Client: A tryptophan stands out on one helix of my target, the FAD assembly factor SdhE from Alphaproteobacteria. The target sequence is MPGKSLTSVKRGLRIAGRTLTVHISLKFDRGRSTMNYADRRKRALWRAGHRGTRELDLLMSQFAQDFLPTSETATQDAAQRMEQIEALQQVNDPDVQVWLQNPDSIPAELPEPLLSALRSFEYRT

My starting design, an 85-residue minibinder, is SNQALLNFATSIMLDMAPKLSKLTSSKKGRKKLNDFVKRQNRKYKGVRMAAFVSDNGWVEITITGESADKIKSQFLKLKKFIEAA

Predicted structure:
Amino acid sequence: MPGKSLTSVKRGLRIAGRTLTVHISLKFDRGRSTMNYADRRKRALWRAGHRGTRELDLLMSQFAQDFLPTSETATQDAAQRMEQIEALQQVNDPDVQVWLQNPDSIPAELPEPLLSALRSFEYRT
Amino acid sequence: SNQALLNFATSIMLDMAPKLSKLTSSKKGRKKLNDFVKRQNRKYKGVRMAAFVSDNGWVEITITGESADKIKSQFLKLKKFIEAA
């Protein structure tokens, strides 16, 4: 078998209120398999729910579930939406939380359909 | 410090990476990891662990906690579990 060499290490620490979140992401080389849309969606939803504070976890989880079609063929822009959610997850927690709670705070230069989706997002209890 | 915590966690993850890769390469091993994470979350308060494993080689660990010490403790328990698995 080819060696199980580690090909990527990403790490971060987030602070929200009184809690700290450490995340470590490791990529192992297991051949040339790419993650299909369904698996990418599972990862995006998992990441959305593990940002480190309950409020942001709930906001991001609901937004990501609404924004990402359940299958790649459900809408013409599913792949575009996936890339946009993955980019959104790189934004600082305080910034994204403000965007999700205050539509007027959202940068106008964000790409569509992400911009419109953020502006129209209403968290449901 | 926050950098010291991140460096500690990174060092732990790198130390156990070969065994983590081997454990997560099978469905049985992934289930063992998931079961361990569930047990840790039931047993310890003020800290929460989560794991994501993909078929194509991603392994992601998140530990959220009230203090650096609680987070460090959970990384050490994870390392011990991986070394014994």

How do they meet?

Consultant: The binder's second strand pairs with the target strand running from Leu20 to Phe28. Its first helix lies alongside, reaching from target Leu13 to target Arg30, while its first strand rests against that tryptophan, Trp46. All structures and binding effects here are computed, not measured in a laboratory.

Client: What does Q3N do? Binder Gln3, in the first helix, only grazes target Arg11.

Consultant: Predicted binding is unchanged. The shorter Asn3 makes no lasting contact with the target, so the glutamine probably contributes little. The starting design remains the running best.

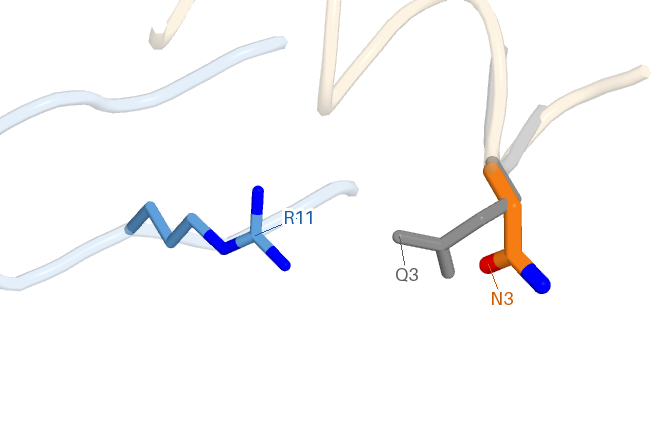
Q3N near target Arg11, with the old side chain gray, the new one orange and target residues blue. These views use one predicted model apiece and draw its polar contacts as dashes; the text goes by what most predictions agree on, which may be fewer bonds.

Client: And L14N, where the binder's leucine brushes target Leu6 and Val9?

Consultant: It is predicted to be harmless, but is not kept. Asn14 brushes the same residues, which suggests that this position is too loosely engaged for a hydrophobic side chain to matter.

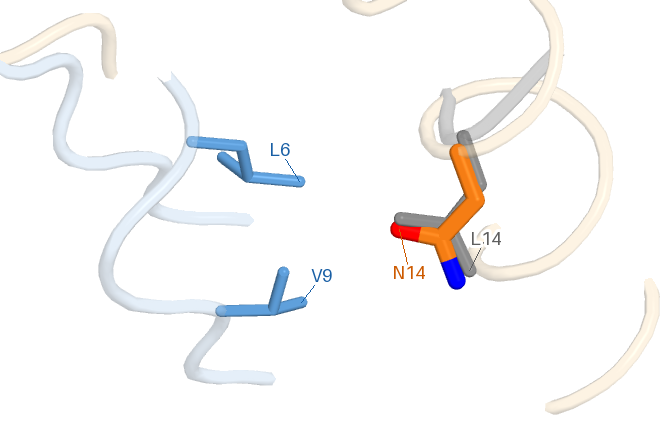
L14N beside target Leu6 and Val9.

Client: What about S21D+S25R? Binder Ser21 rests on target Phe28 and hydrogen-bonds to target Arg30, which binder Ser25 hardly reaches.

Consultant: Predicted binding is improved, and this design becomes the running best. Asp21 keeps the Phe28 contact and the backbone hydrogen bond, adding a salt bridge to target Arg30 and a hydrogen bond to target Ser5. Arg25 bonds to the backbone of target Asp29 and lies against target Arg30 despite their like charges. The salt bridge is a plausible reason, but the pair shares the credit.

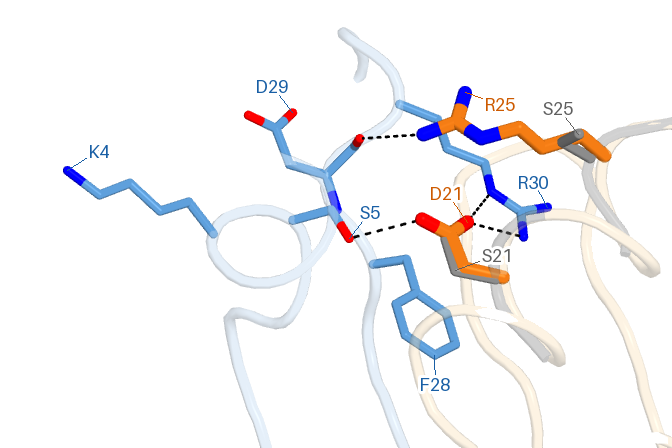
S21D+S25R among target Ser5, Phe28, Asp29 and Arg30.

Client: In the binder's first strand, Ala50 sits against target Trp46 and His50. How does A50G fare?

Consultant: It is expected to help, and joins the running best. Gly50 scarcely meets either ring, but binder Arg48 now forms a salt bridge with target Asp57 and a hydrogen bond to the backbone of target Gly49. Removing the methyl group may let the strand settle into a better position.

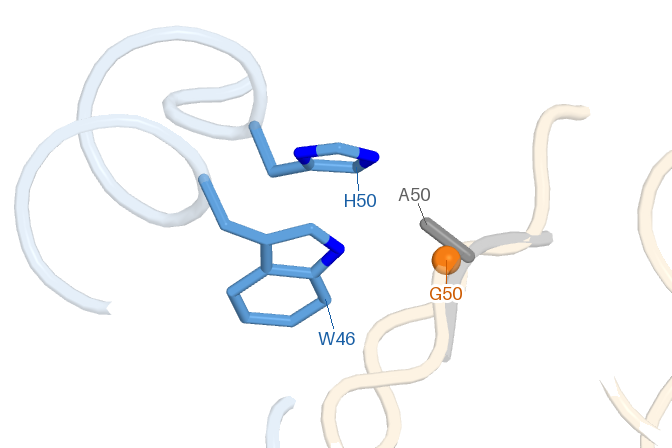
A50G beside target Trp46 and His50.

Client: Take A9Y+E60F. Binder Ala9 is in faint contact with target Val22 and Ile24. Binder Glu60 hydrogen-bonds to target Ser25, lies against Trp46 and forms a salt bridge with Arg47.

Consultant: Predicted binding is greatly reduced, so both are discarded. The pose shifts, with Tyr9 against target Val22 and Phe60 against target Ser25 and Pro111. Losing the acid that pairs with Arg47 is a likely cost, though the bulk of Tyr9 could also be responsible.

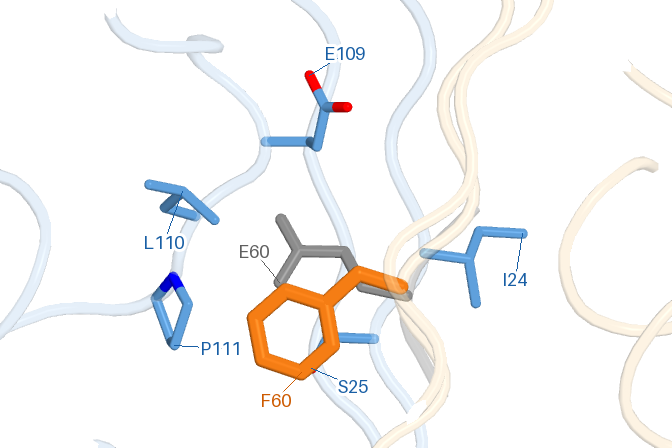
E60F near target Ser25, Leu110 and Pro111, with the old binder overlaid on the new pose.

Client: Binder Ser54 touches target Met35. What happens with S54F?

Consultant: This change is predicted to be harmful and is dropped. Phe54 reaches both Met35 and Arg43 of the target, but binder Phe52 loses Arg43, and binder Ala51 loses its backbone hydrogen bond to Trp46. The new ring seems to gain contact at its neighbors' expense.

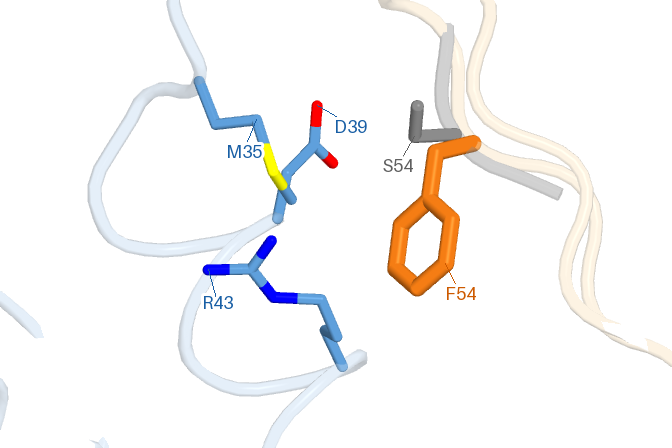
S54F with target Met35, Asp39 and Arg43.

Client: How about G50H+T62Y? Binder Gly50 lies just off target Trp46 and His50, and binder Thr62 packs against target His23 and Trp46.

Consultant: The pair is expected to hurt badly, and the running best stands. The new histidine meets target His50, while Tyr62 spreads across target Thr21, His23, Trp46 and His50. Binder Arg48 loses its bond to target Gly49. Added rings may crowd an already aromatic patch, though I cannot separate their effects.

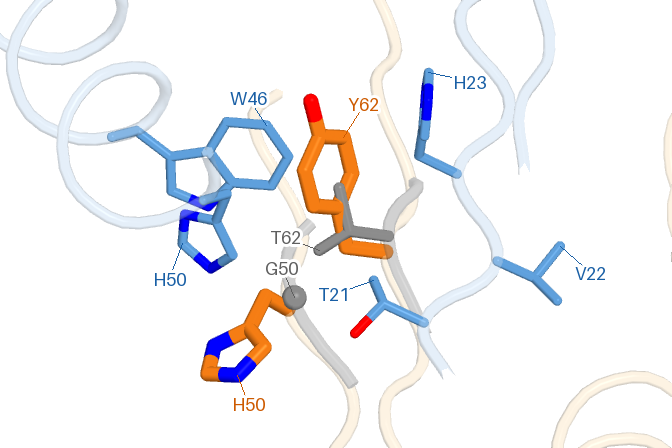
G50H+T62Y among target Thr21, His23, Trp46 and His50.

Client: In the loop between the binder's strands, Asn56 touches target Arg32 and Thr34, and its backbone bonds to Lys27. What does N56H do?

Consultant: Predicted binding stays about the same, and the change is not adopted. His56 lets go of Thr34 but keeps Arg32 and the bond to Lys27. That bond uses the binder's backbone, which may explain the tolerance.

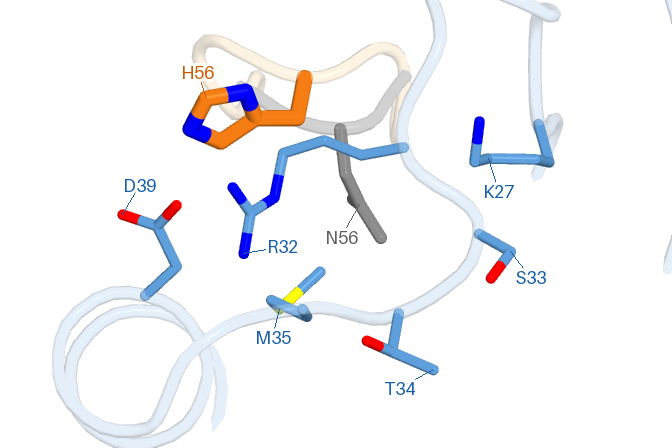
N56H near target Lys27, Arg32 and Thr34.

Client: And E60Y+T62M? Binder Glu60 engages target Ser25, Trp46 and Arg47, while Thr62 lies on target His23 and Trp46.

Consultant: Predicted binding is reduced, so neither is kept. In a shifted pose, Tyr60 retains only target Ser25, and Met62 touches target Thr21 and His23. Both leave Trp46, and the Arg47 salt bridge disappears. As with Phe60, this suggests that an acid suits position 60 better than a ring, but neither design changes it alone.

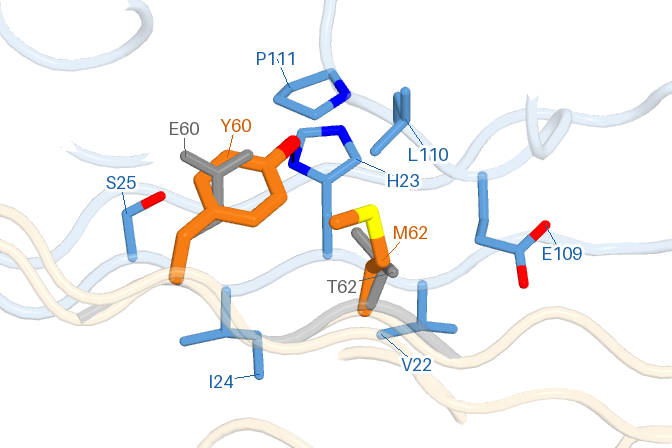
E60Y+T62M near target His23, Ser25 and Pro111, with the old binder overlaid on the new pose.

Client: Binder Val59 pairs backbone to backbone with target Leu26 and leans on Phe28. What of V59I?

Consultant: It is predicted to be harmless, and Val59 stays. Isoleucine makes the same contacts, as one might expect of another branched hydrophobic residue that suits a strand.

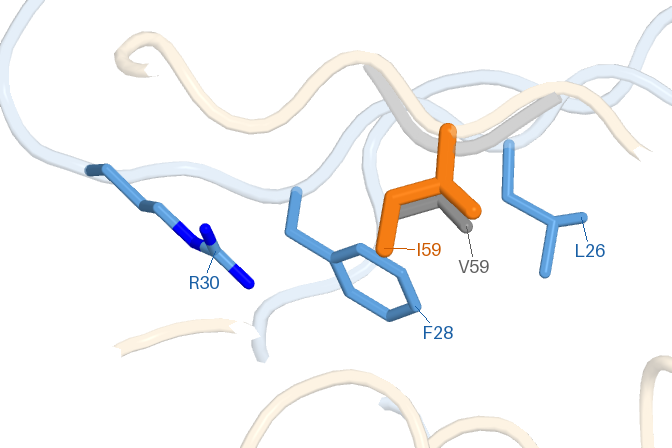
V59I beside target Leu26 and Phe28.

Client: Binder Asp21 contacts target Ser5 and Phe28 and has the salt bridge to target Arg30. How does D21K compare?

Consultant: It is expected to hurt and is set aside. Lys21 still reaches Ser5 and Phe28, but the salt bridge goes, as do the hydrogen bonds from binder positions 21 and 24 to target Arg30. The lysine probably repels that arginine. Because this change comes alone, it is more direct evidence that charge matters here.

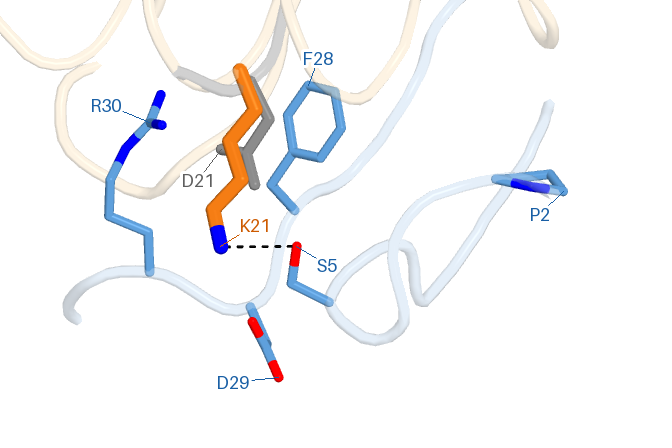
D21K with target Ser5, Phe28 and Arg30.

Client: What about L5Y+T24E? Binder Leu5 nestles against target Leu13 and Val22, and binder Thr24 hydrogen-bonds to target Arg30.

Consultant: Predicted binding is essentially unchanged, and the running best is retained. Tyr5 finds no stable partner, although binder Leu6 picks up target Leu13. Glu24 trades the hydrogen bonds for a salt bridge to target Arg30. A loss and a gain may cancel, or both effects may be small.

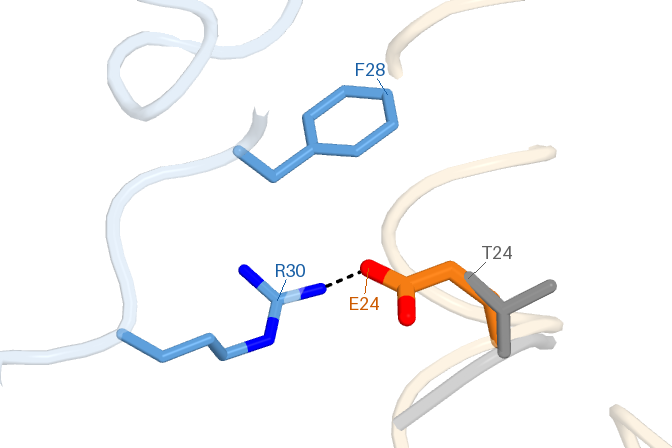
T24E near target Phe28 and Arg30.

Client: Consider L6E+T10Y. Binder Leu6 covers target Arg11 and Gly12, while binder Thr10 touches and hydrogen-bonds to Arg11.

Consultant: Together they are predicted to be harmless, but they are not carried forward. Glu6 keeps the leucine's contacts and adds a salt bridge to Arg11. Tyr10 lies on target Val9 and Arg11 without the hydrogen bond. One polar link to Arg11 may simply replace another.

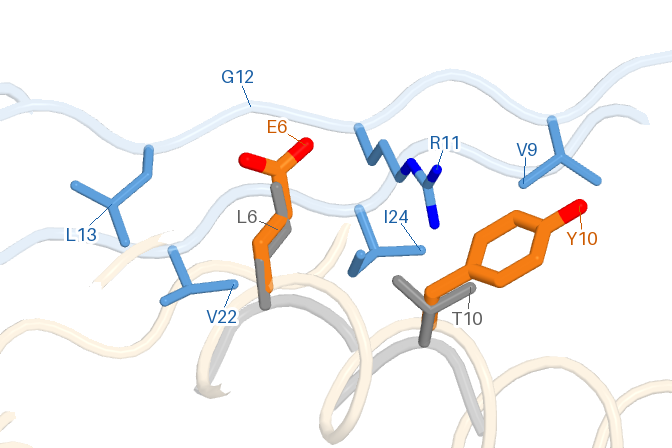
L6E+T10Y around target Val9, Arg11 and Gly12.

Client: Binder Asp55 sits close to a like charge, target Asp39. What does D55E do?

Consultant: It leaves predicted binding unchanged and is not taken up. Glu55 gains a backbone hydrogen bond to target Arg30, but remains an acid near Asp39, so any repulsion presumably persists.

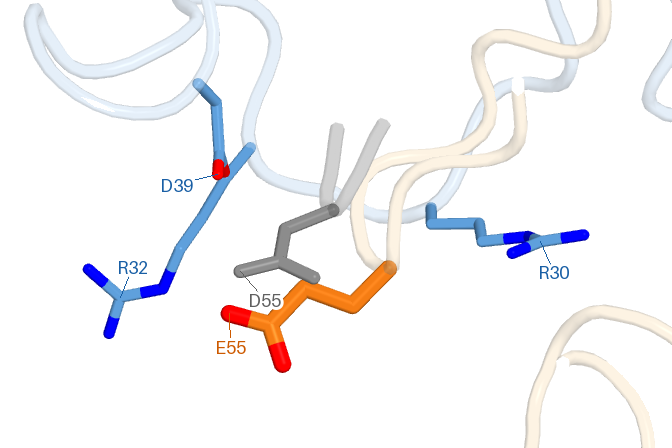
D55E with target Arg30, Arg32 and Asp39.

Client: And I63V, where the binder's backbone pairs with that of target Val22?

Consultant: That is predicted to be harmless, and the running best keeps Ile63. Val63 preserves the pairing, which probably has little need of the extra carbon in isoleucine.

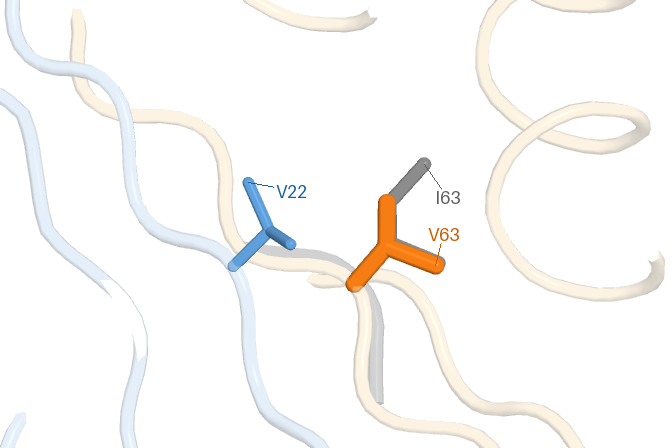
I63V opposite target Val22.

Client: Binder Trp58, in the second strand, packs against target Lys10, Ser25, Leu26, Lys27 and Met35. What is the outcome of W58E?

Consultant: The change is predicted to be helpful and gives a new running best. Glu58 gives up the ring's packing, but hydrogen-bonds to target Ser25 and forms salt bridges with target Arg43 and Arg47. Pairing with this positive face of the target helix apparently outweighs the lost surface contact.

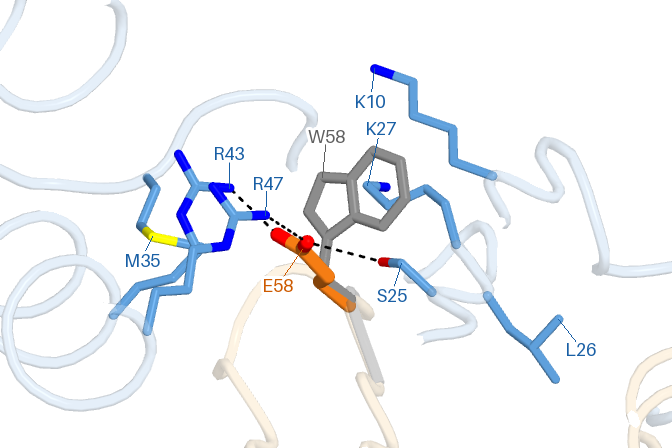
W58E among target Ser25, Lys27, Met35, Arg43 and Arg47.

Client: Which design is best overall?

Consultant: The one carrying S21D+S25R+A50G+W58E. Its predicted binding is greatly improved over the start, and its interface is modelled with confidence. Its sequence is SNQALLNFATSIMLDMAPKLDKLTRSKKGRKKLNDFVKRQNRKYKGVRMGAFVSDNGEVEITITGESADKIKSQFLKLKKFIEAA

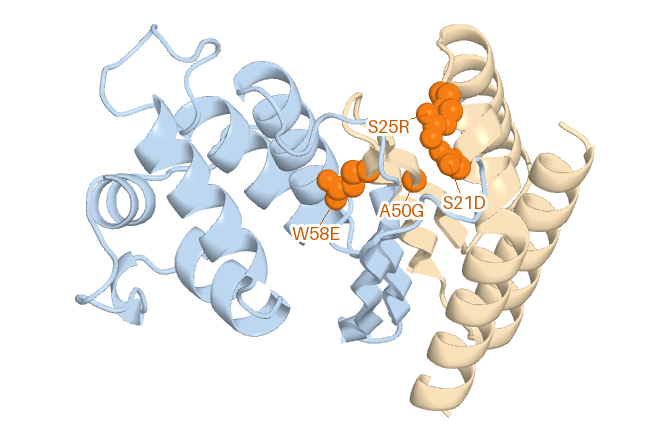
The whole final complex, with the target pale blue, the binder pale orange and side chains that differ from the start as orange spheres.

Client: So what does this target want from a binder?

Consultant: The predictions favor a strand that pairs with the target's through binder Gly57, Val59, Ile61, Ile63 and Gly65. Hydrophobic residues surround that pairing: binder Met13, Ala17, Ile71 and Phe75 cover the target strand, and Phe52 lies on target Trp46. These side chains are never varied, so only their contacts speak for them.

The clearest preference is for well-placed acids: Asp21 facing target Arg30, Glu58 facing target Arg43 and Arg47, and probably Glu60 beside Arg47. Near target Trp46, the predictions favor glycine at binder position 50 and, less certainly, threonine at 62. Arg25 comes with Asp21, but its own value is unknown. Binder positions 3, 14, 55, 56, 59 and 63 tolerate the replacements tried, with no predicted gain.

The predictions argue against lysine at binder position 21 and phenylalanine at 54 and, on evidence from paired changes only, against rings at 50 and 60 or larger residues at 62. Around the target's arginines, they favor complementary charge over added bulk.